Reading a nanobody interface with a bacterial transposase, substitution by substitution

A protein surface that mixes oily side chains with charged and polar ones poses a problem: a binder must cover the former without stranding the latter away from water or a hydrogen-bond partner. The target here, an IS110 family transposase from bacteria (possibly a single domain of it), presents such a mixture across helix, strand and loop. All structures and binding effects below are model predictions, and experiments might show something different.

Target sequence: MSQEHYIDISLGLDVGKTEHHACALDREGHKLFEKPLLQVESDLAKLFDALQQHGTVLVVIDQPNTIGALPIAVARDRGCQVGYLP

Starting nanobody: QVQLQESGGGLVQPGSSLRLSCAASGFDLDEYRMAWVRQAPGKGPEWVSSIIEALDITWYATSVKGRFSISRDNPSKTLYLQMNSLRPEDSAVYYCARPSDGRGQRGFAYRGQGTQVTVSS

Predicted starting complex, target first:
Amino acid sequence: MSQEHYIDISLGLDVGKTEHHACALDREGHKLFEKPLLQVESDLAKLFDALQQHGTVLVVIDQPNTIGALPIAVARDRGCQVGYLP
Amino acid sequence: QVQLQESGGGLVQPGSSLRLSCAASGFDLDEYRMAWVRQAPGKGPEWVSSIIEALDITWYATSVKGRFSISRDNPSKTLYLQMNSLRPEDSAVYYCARPSDGRGQRGFAYRGQGTQVTVSS
């Protein structure tokens, strides 16, 4: 089953060492918010849990290696789907 | 004991403003995500706005974005919804809510009794 079939919220993370640039979009492409987010497990978990209240969340990571590993791990642990930019 | 009590609703004309208040007790307001939800007669609940615990991230339903503003005052344990440029379609009972935690949960663990907002000519 393709994970894209059930996405209600897309969260794009432009990952960085100490913080990420986060941009959340709804199913229709409207921007919900655009904010910096610290590279801190508890903050990431709070955000992912909050977004899941609105449906299925896809977290899109621009750099999955090294610095992107924490948000990937937290997203999977909290039940978000994870995607990557090519 | 967790309690939420909404106030500030009323009957107003289109274009008016109202500020709703939600008095919270039994928990620290900034440690939980909070939301405003509204319900018009014959319709299901509609999410209006949320504020995420300690992150100060706010967001809004498309129908109210640019007109409504969620905020909180942690010392007074009060959540607010400022509603500007009110329209007849904003008429509803408004509830403040502490949503359920964890993935896959979309209900509300707690909400108040609601406050009626009626916008009509």

Numbering is sequential along each chain and follows no antibody scheme. Each step is compared with the template, the best design so far. At the start, binder R33 in CDR1 and I52 in CDR2 lie against the target helix around A50, while binder I57 and W59 reach the strand around target F33. CDR3 meets target Q53 and R78.

Step 1 makes I52L, and the variant is predicted to bind much more weakly. Isoleucine rests on target L47 and A50, whereas with leucine the nanobody cannot be placed reliably. The two side chains have the same size but different branching, which suggests that shape matters here. The starting design remains the template.

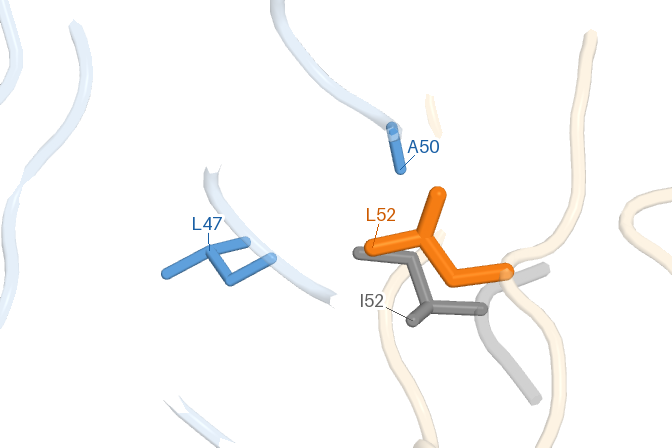
I52L beside target L47 and A50, with the old side chain gray, the new one orange and target residues blue. Here and below, any dashes link polar atoms that lie close in one sampled model; the text goes by what most predictions agree on, which may be fewer bonds.

Step 2, D101P/R103L in CDR3, gives a large predicted loss. Binder D101 only grazes target Q53, while R103 hydrogen-bonds to the backbone of target D77 and lies along R78 and G79. The variant has no dependable binding geometry. It removes two charges and constrains the loop backbone, and this step cannot separate those effects.

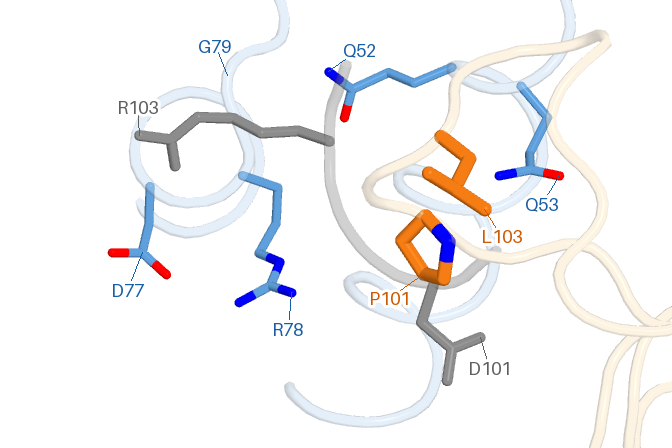
D101P/R103L laid onto the template's pose, with target Q52, Q53, D77, R78 and G79.

In step 3, I57L/R103P comes out far behind in the prediction. In the template, I57 covers target F33 and K35, and R103 reaches the stretch from target D77 to G79. The new complex is too uncertain to read, and either substitution could be responsible.

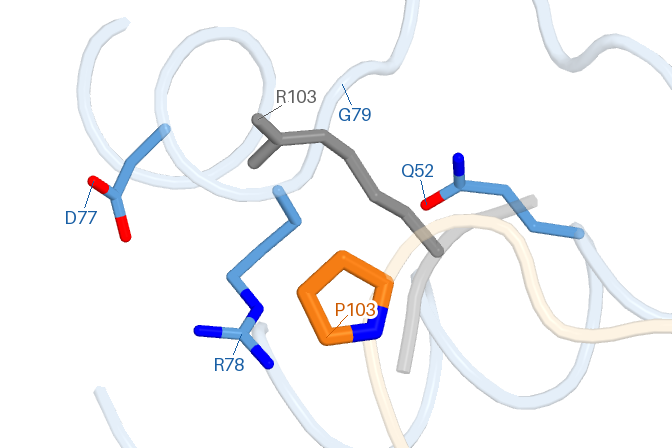
R103P from this variant laid onto the template's pose, with target Q52, D77, R78 and G79.

Step 4 makes R103P alone, and predicted binding is about unchanged. Proline still touches target R78 but gives up the hydrogen bond to D77. Meanwhile the backbones of binder R106 and G107 gain hydrogen bonds to target Q53, perhaps in compensation. The substitution is not kept, but it points to I57L, alone or together with the proline, as the difficulty in step 3.

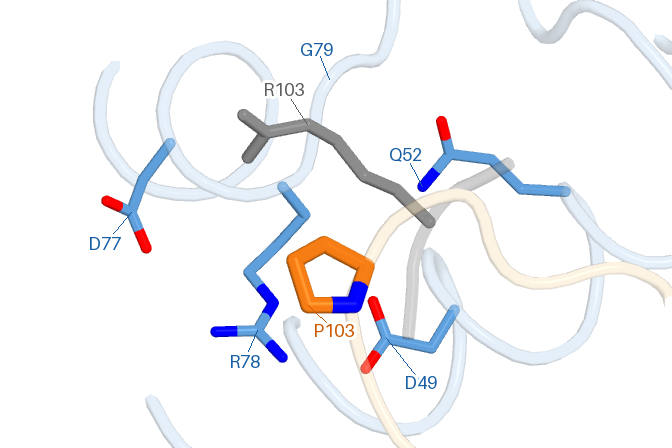
R103P with target D49, Q52, D77, R78 and G79.

With D101R in step 5, the nanobody is predicted to bind more weakly. The aspartate has only a glancing contact with target Q53, and the arginine variant has no trustworthy placement, so contacts do not explain the result. Reversing the charge might disturb the arginine-rich CDR3 loop itself.

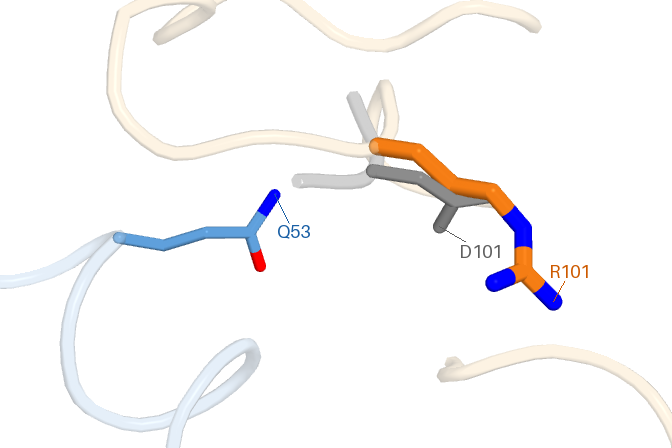
D101R near target Q53.

Step 6 brings P99T/R103Y and a large predicted loss. Binder P99 just brushes target Q53, and R103 contacts target D77, R78 and G79. No clear docking emerges afterward. Threonine may loosen the base of CDR3, or tyrosine may fit poorly in arginine's place, but neither is tested separately.

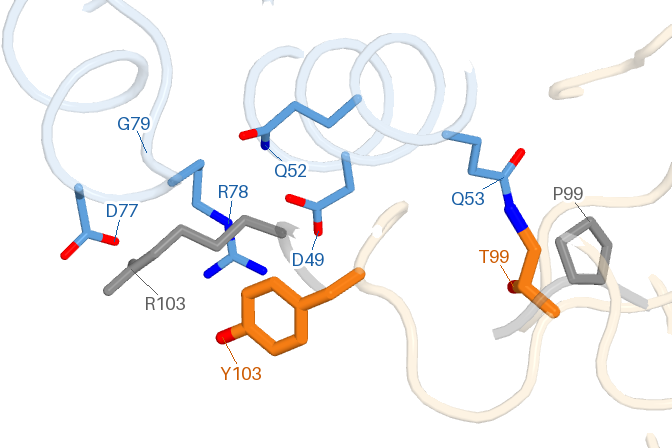
P99T/R103Y with target D49, Q52, Q53, D77, R78 and G79.

Step 7, E53R/G102D, is predicted to bind much more weakly. Binder E53 in CDR2 lies against target K46, and G102 in CDR3 skims target D49. Each substitution would bring like charges together. Repulsion is therefore plausible, although the variant's position is unresolved and the blame cannot be divided.

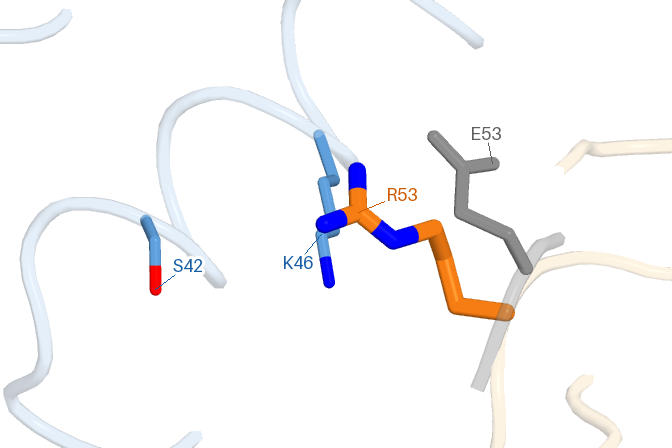
E53R laid onto the template's pose, with target S42 and K46.

In step 8, R103L by itself falls far behind in the prediction. Arginine's contacts with target D77, R78 and G79 give way to an uncertain complex, so this substitution could suffice to explain step 2. The missing hydrogen bond cannot be the whole reason, since proline also lacks it. Proline may support a workable loop shape that leucine does not.

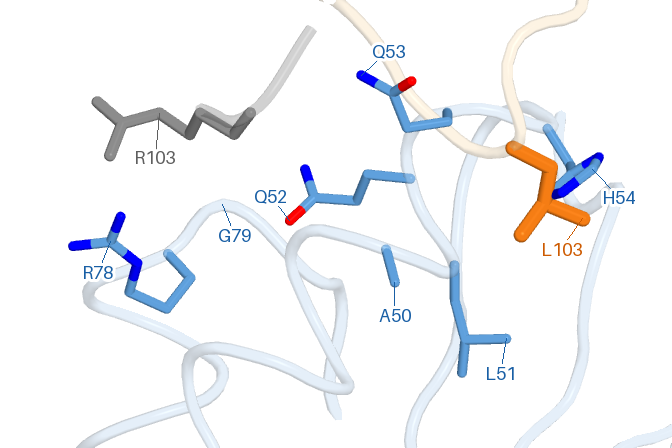
R103L laid onto the template's pose, with target A50, L51, Q52, Q53, H54, R78 and G79.

Step 9 makes I52S, with a large predicted loss. Isoleucine covers the nonpolar side chains of target L47 and A50, and the serine variant finds no convincing placement. A short, polar side chain probably covers this patch poorly. The template is still the starting design.

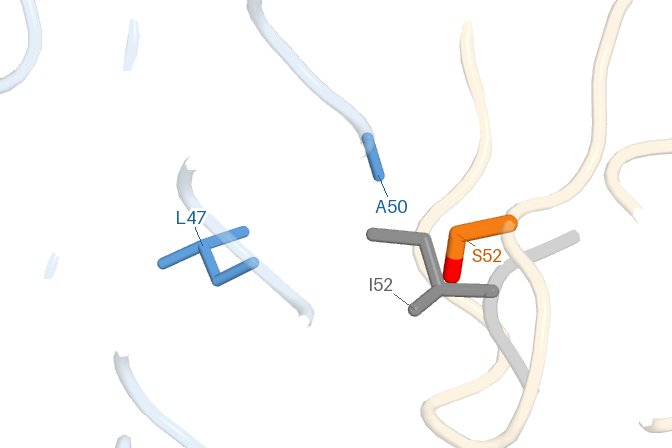
I52S beside target L47 and A50.

Step 10 combines R33V/R103P, and the variant is predicted to bind much more tightly. Where R33 lay across target D49 and A50, valine touches only A50, and P103 has no lasting target contact. The nanobody shifts, bringing its framework further into play: binder V37 meets target Y6, and W47 meets target Y6 and I7. In exchange, binder E53 leaves target K46, and W59 loses its contact with target A50 and its hydrogen bond to H54.

Because R103P alone made little difference, the gain can be credited to R33V, at least with proline present. A small nonpolar side chain suits alanine's methyl group and probably leaves room for the framework to approach. R33V/R103P becomes the template.

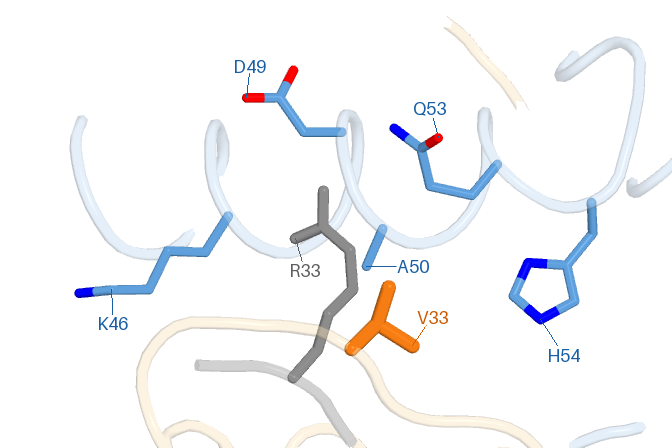
R33V with target K46, D49, A50, Q53 and H54.

Step 11 applies I57L to this template and comes out level in the prediction. Leucine keeps the contacts with target F33 and K35. Binder R106 gains a hydrogen bond to the backbone of target R78, while binder D56 loses its salt bridge to target K35, and the two may offset each other. I57 stays. The contrast with step 3 suggests that tolerance here depends on how the rest of the nanobody sits.

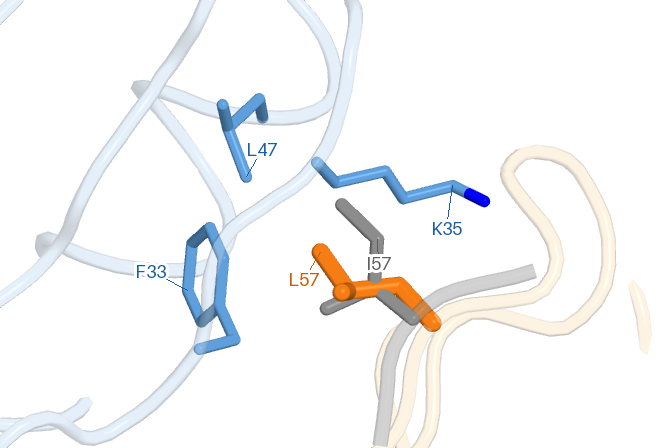
I57L beside target F33, K35 and L47.

Step 12, L55I/P99L, gives a predicted loss. Binder residue 55 in CDR2 keeps target D43 and L47 while trading K46 for L37, and residue 99 adds target A50 to its contact with Q53. The nanobody moves: I52 reaches target K46, and W59 regains target A50 and the hydrogen bond to H54. However, binder V37 and W47 part from target Y6 and I7, which may outweigh those additions. Neither substitution is isolated, and neither is kept.

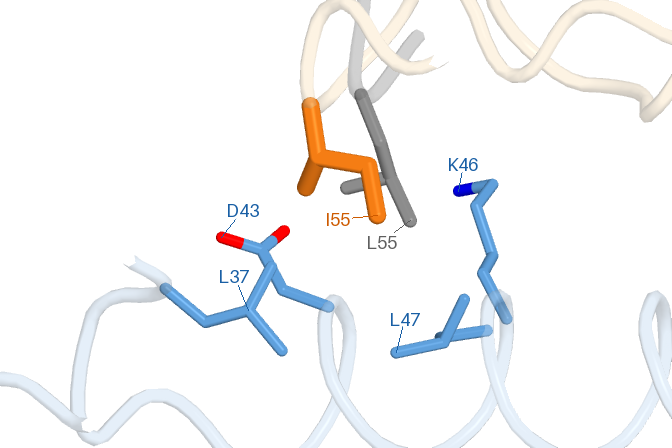
L55I with target L37, D43, K46 and L47.

In step 13, W59M/A109Y is predicted to bind much more weakly. Binder W59 spans target L32, F33, L51 and H54, bridging strand and helix, whereas A109 in CDR3 has no persistent target contact. The variant cannot be docked with confidence. Flexible methionine would struggle to replace the broad tryptophan ring, though the added tyrosine could also interfere.

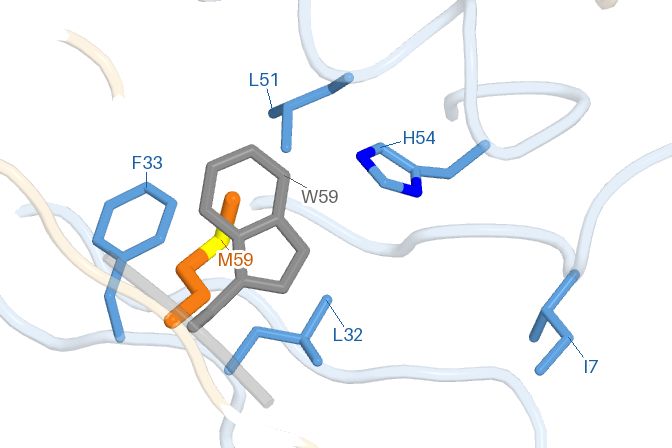
W59M with target I7, L32, F33, L51 and H54.

Step 14 makes V33Y, which comes out far behind in the prediction. Valine touches target A50, while tyrosine also reaches D49 and Q53 and hydrogen-bonds to the latter. Yet the contacts of binder V37 and W47 with target Y6 and I7 disappear. Like the original arginine, tyrosine seems too bulky to let the framework settle. A residue can gain contacts at the expense of the interface as a whole.

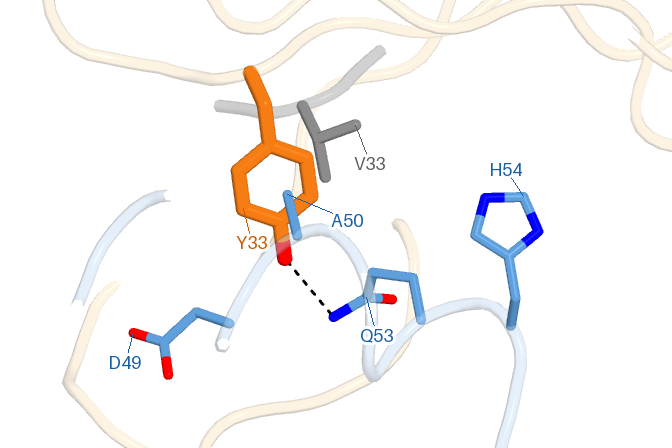
V33Y with target D49, A50, Q53 and H54.

Step 15 makes I52L on the R33V/R103P template, for a predicted gain. Here isoleucine touches only target A50, and leucine reaches L47 as well. Binder W59 recovers its hydrogen bond to target H54, while L55 loses contact with target K46. This same substitution gave a large predicted loss in step 1, when isoleucine already reached L47, so the shifted geometry apparently favors branching farther from the backbone. I52L joins the template.

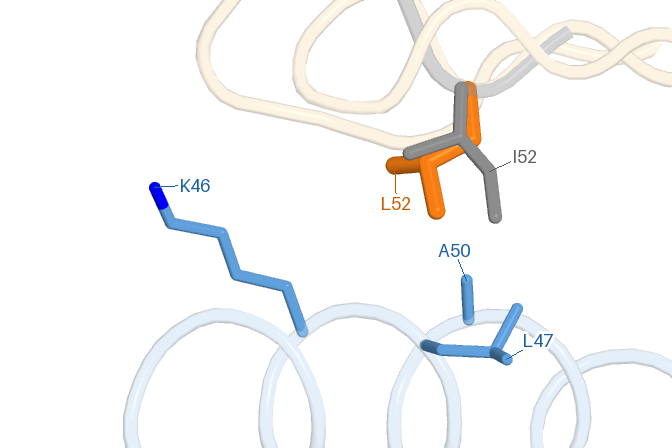
I52L with target K46, L47 and A50.

With L52M/R106Q in step 16, the variant is predicted to bind more weakly. Methionine retains target L47 and A50 and adds K46. In CDR3, residue 106 exchanges its contact with target Q52 for a hydrogen bond from its own backbone to target Q53. Binder W59 loses its hydrogen bond to target H54, which may contribute, but the effect cannot be assigned to either substitution. The template stands.

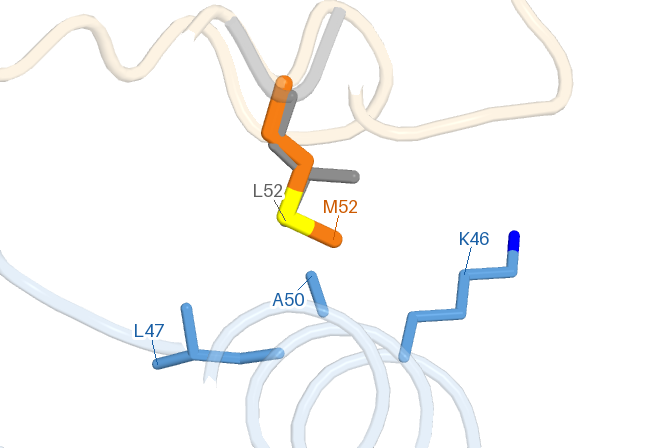
L52M with target K46, L47 and A50.

Step 17, S50D in CDR2, comes out behind in the prediction. Serine and aspartate both hydrogen-bond to target H54. With aspartate, however, binder W47 and W59 lose their hydrogen bonds to that histidine, and W59 no longer rests against it. The larger, charged group appears to disrupt an arrangement that a small hydroxyl supports, and S50 stays.

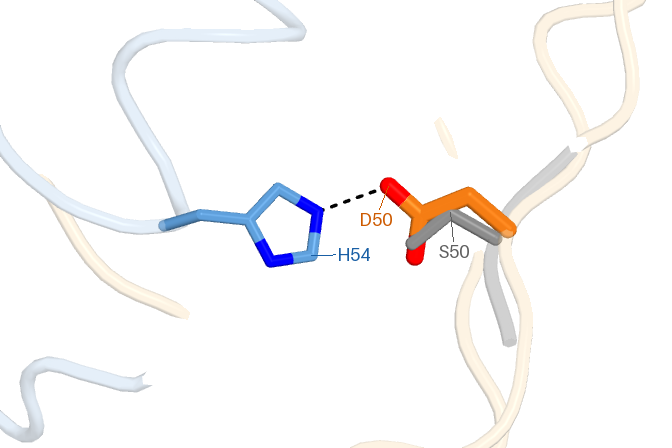
S50D beside target H54.

The best design overall is R33V/I52L/R103P, from step 15. It is predicted to bind much more tightly than the start, and its interface is modelled with confidence.

Final nanobody: QVQLQESGGGLVQPGSSLRLSCAASGFDLDEYVMAWVRQAPGKGPEWVSSILEALDITWYATSVKGRFSISRDNPSKTLYLQMNSLRPEDSAVYYCARPSDGPGQRGFAYRGQGTQVTVSS

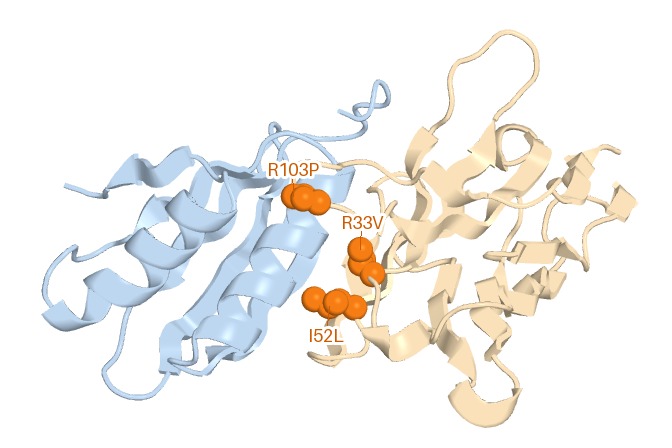
The final complex, with the target pale blue, the binder pale orange and the side chains of R33V/I52L/R103P as orange spheres.

For this target, the predictions favor a broad binding face built from CDR2 and the neighboring framework. Binder position 33 does best with small, nonpolar valine opposite target A50, which goes with V37 and W47 reaching the region of target Y6 and I7. In that geometry, leucine at binder position 52 covers target L47 and A50, and either isoleucine or leucine at 57 covers target F33 and K35. Target H54 is held by binder W47, S50 and W59, a combination of large aromatic rings and a small neutral hydroxyl.

Polar contacts complete the final model, although their individual contributions are untested: binder D56 pairs with target K35, R111 pairs with target E4, and the G107 backbone hydrogen-bonds to target Q53. Binder position 103 accepts proline, even without a lasting contact. The predictions argue against bulk at binder position 33 and aspartate at 50 and, in the starting geometry, against serine at 52, arginine at 101 and leucine at 103. Above all, they disfavor extra local contacts that pull the framework away from target Y6 and I7.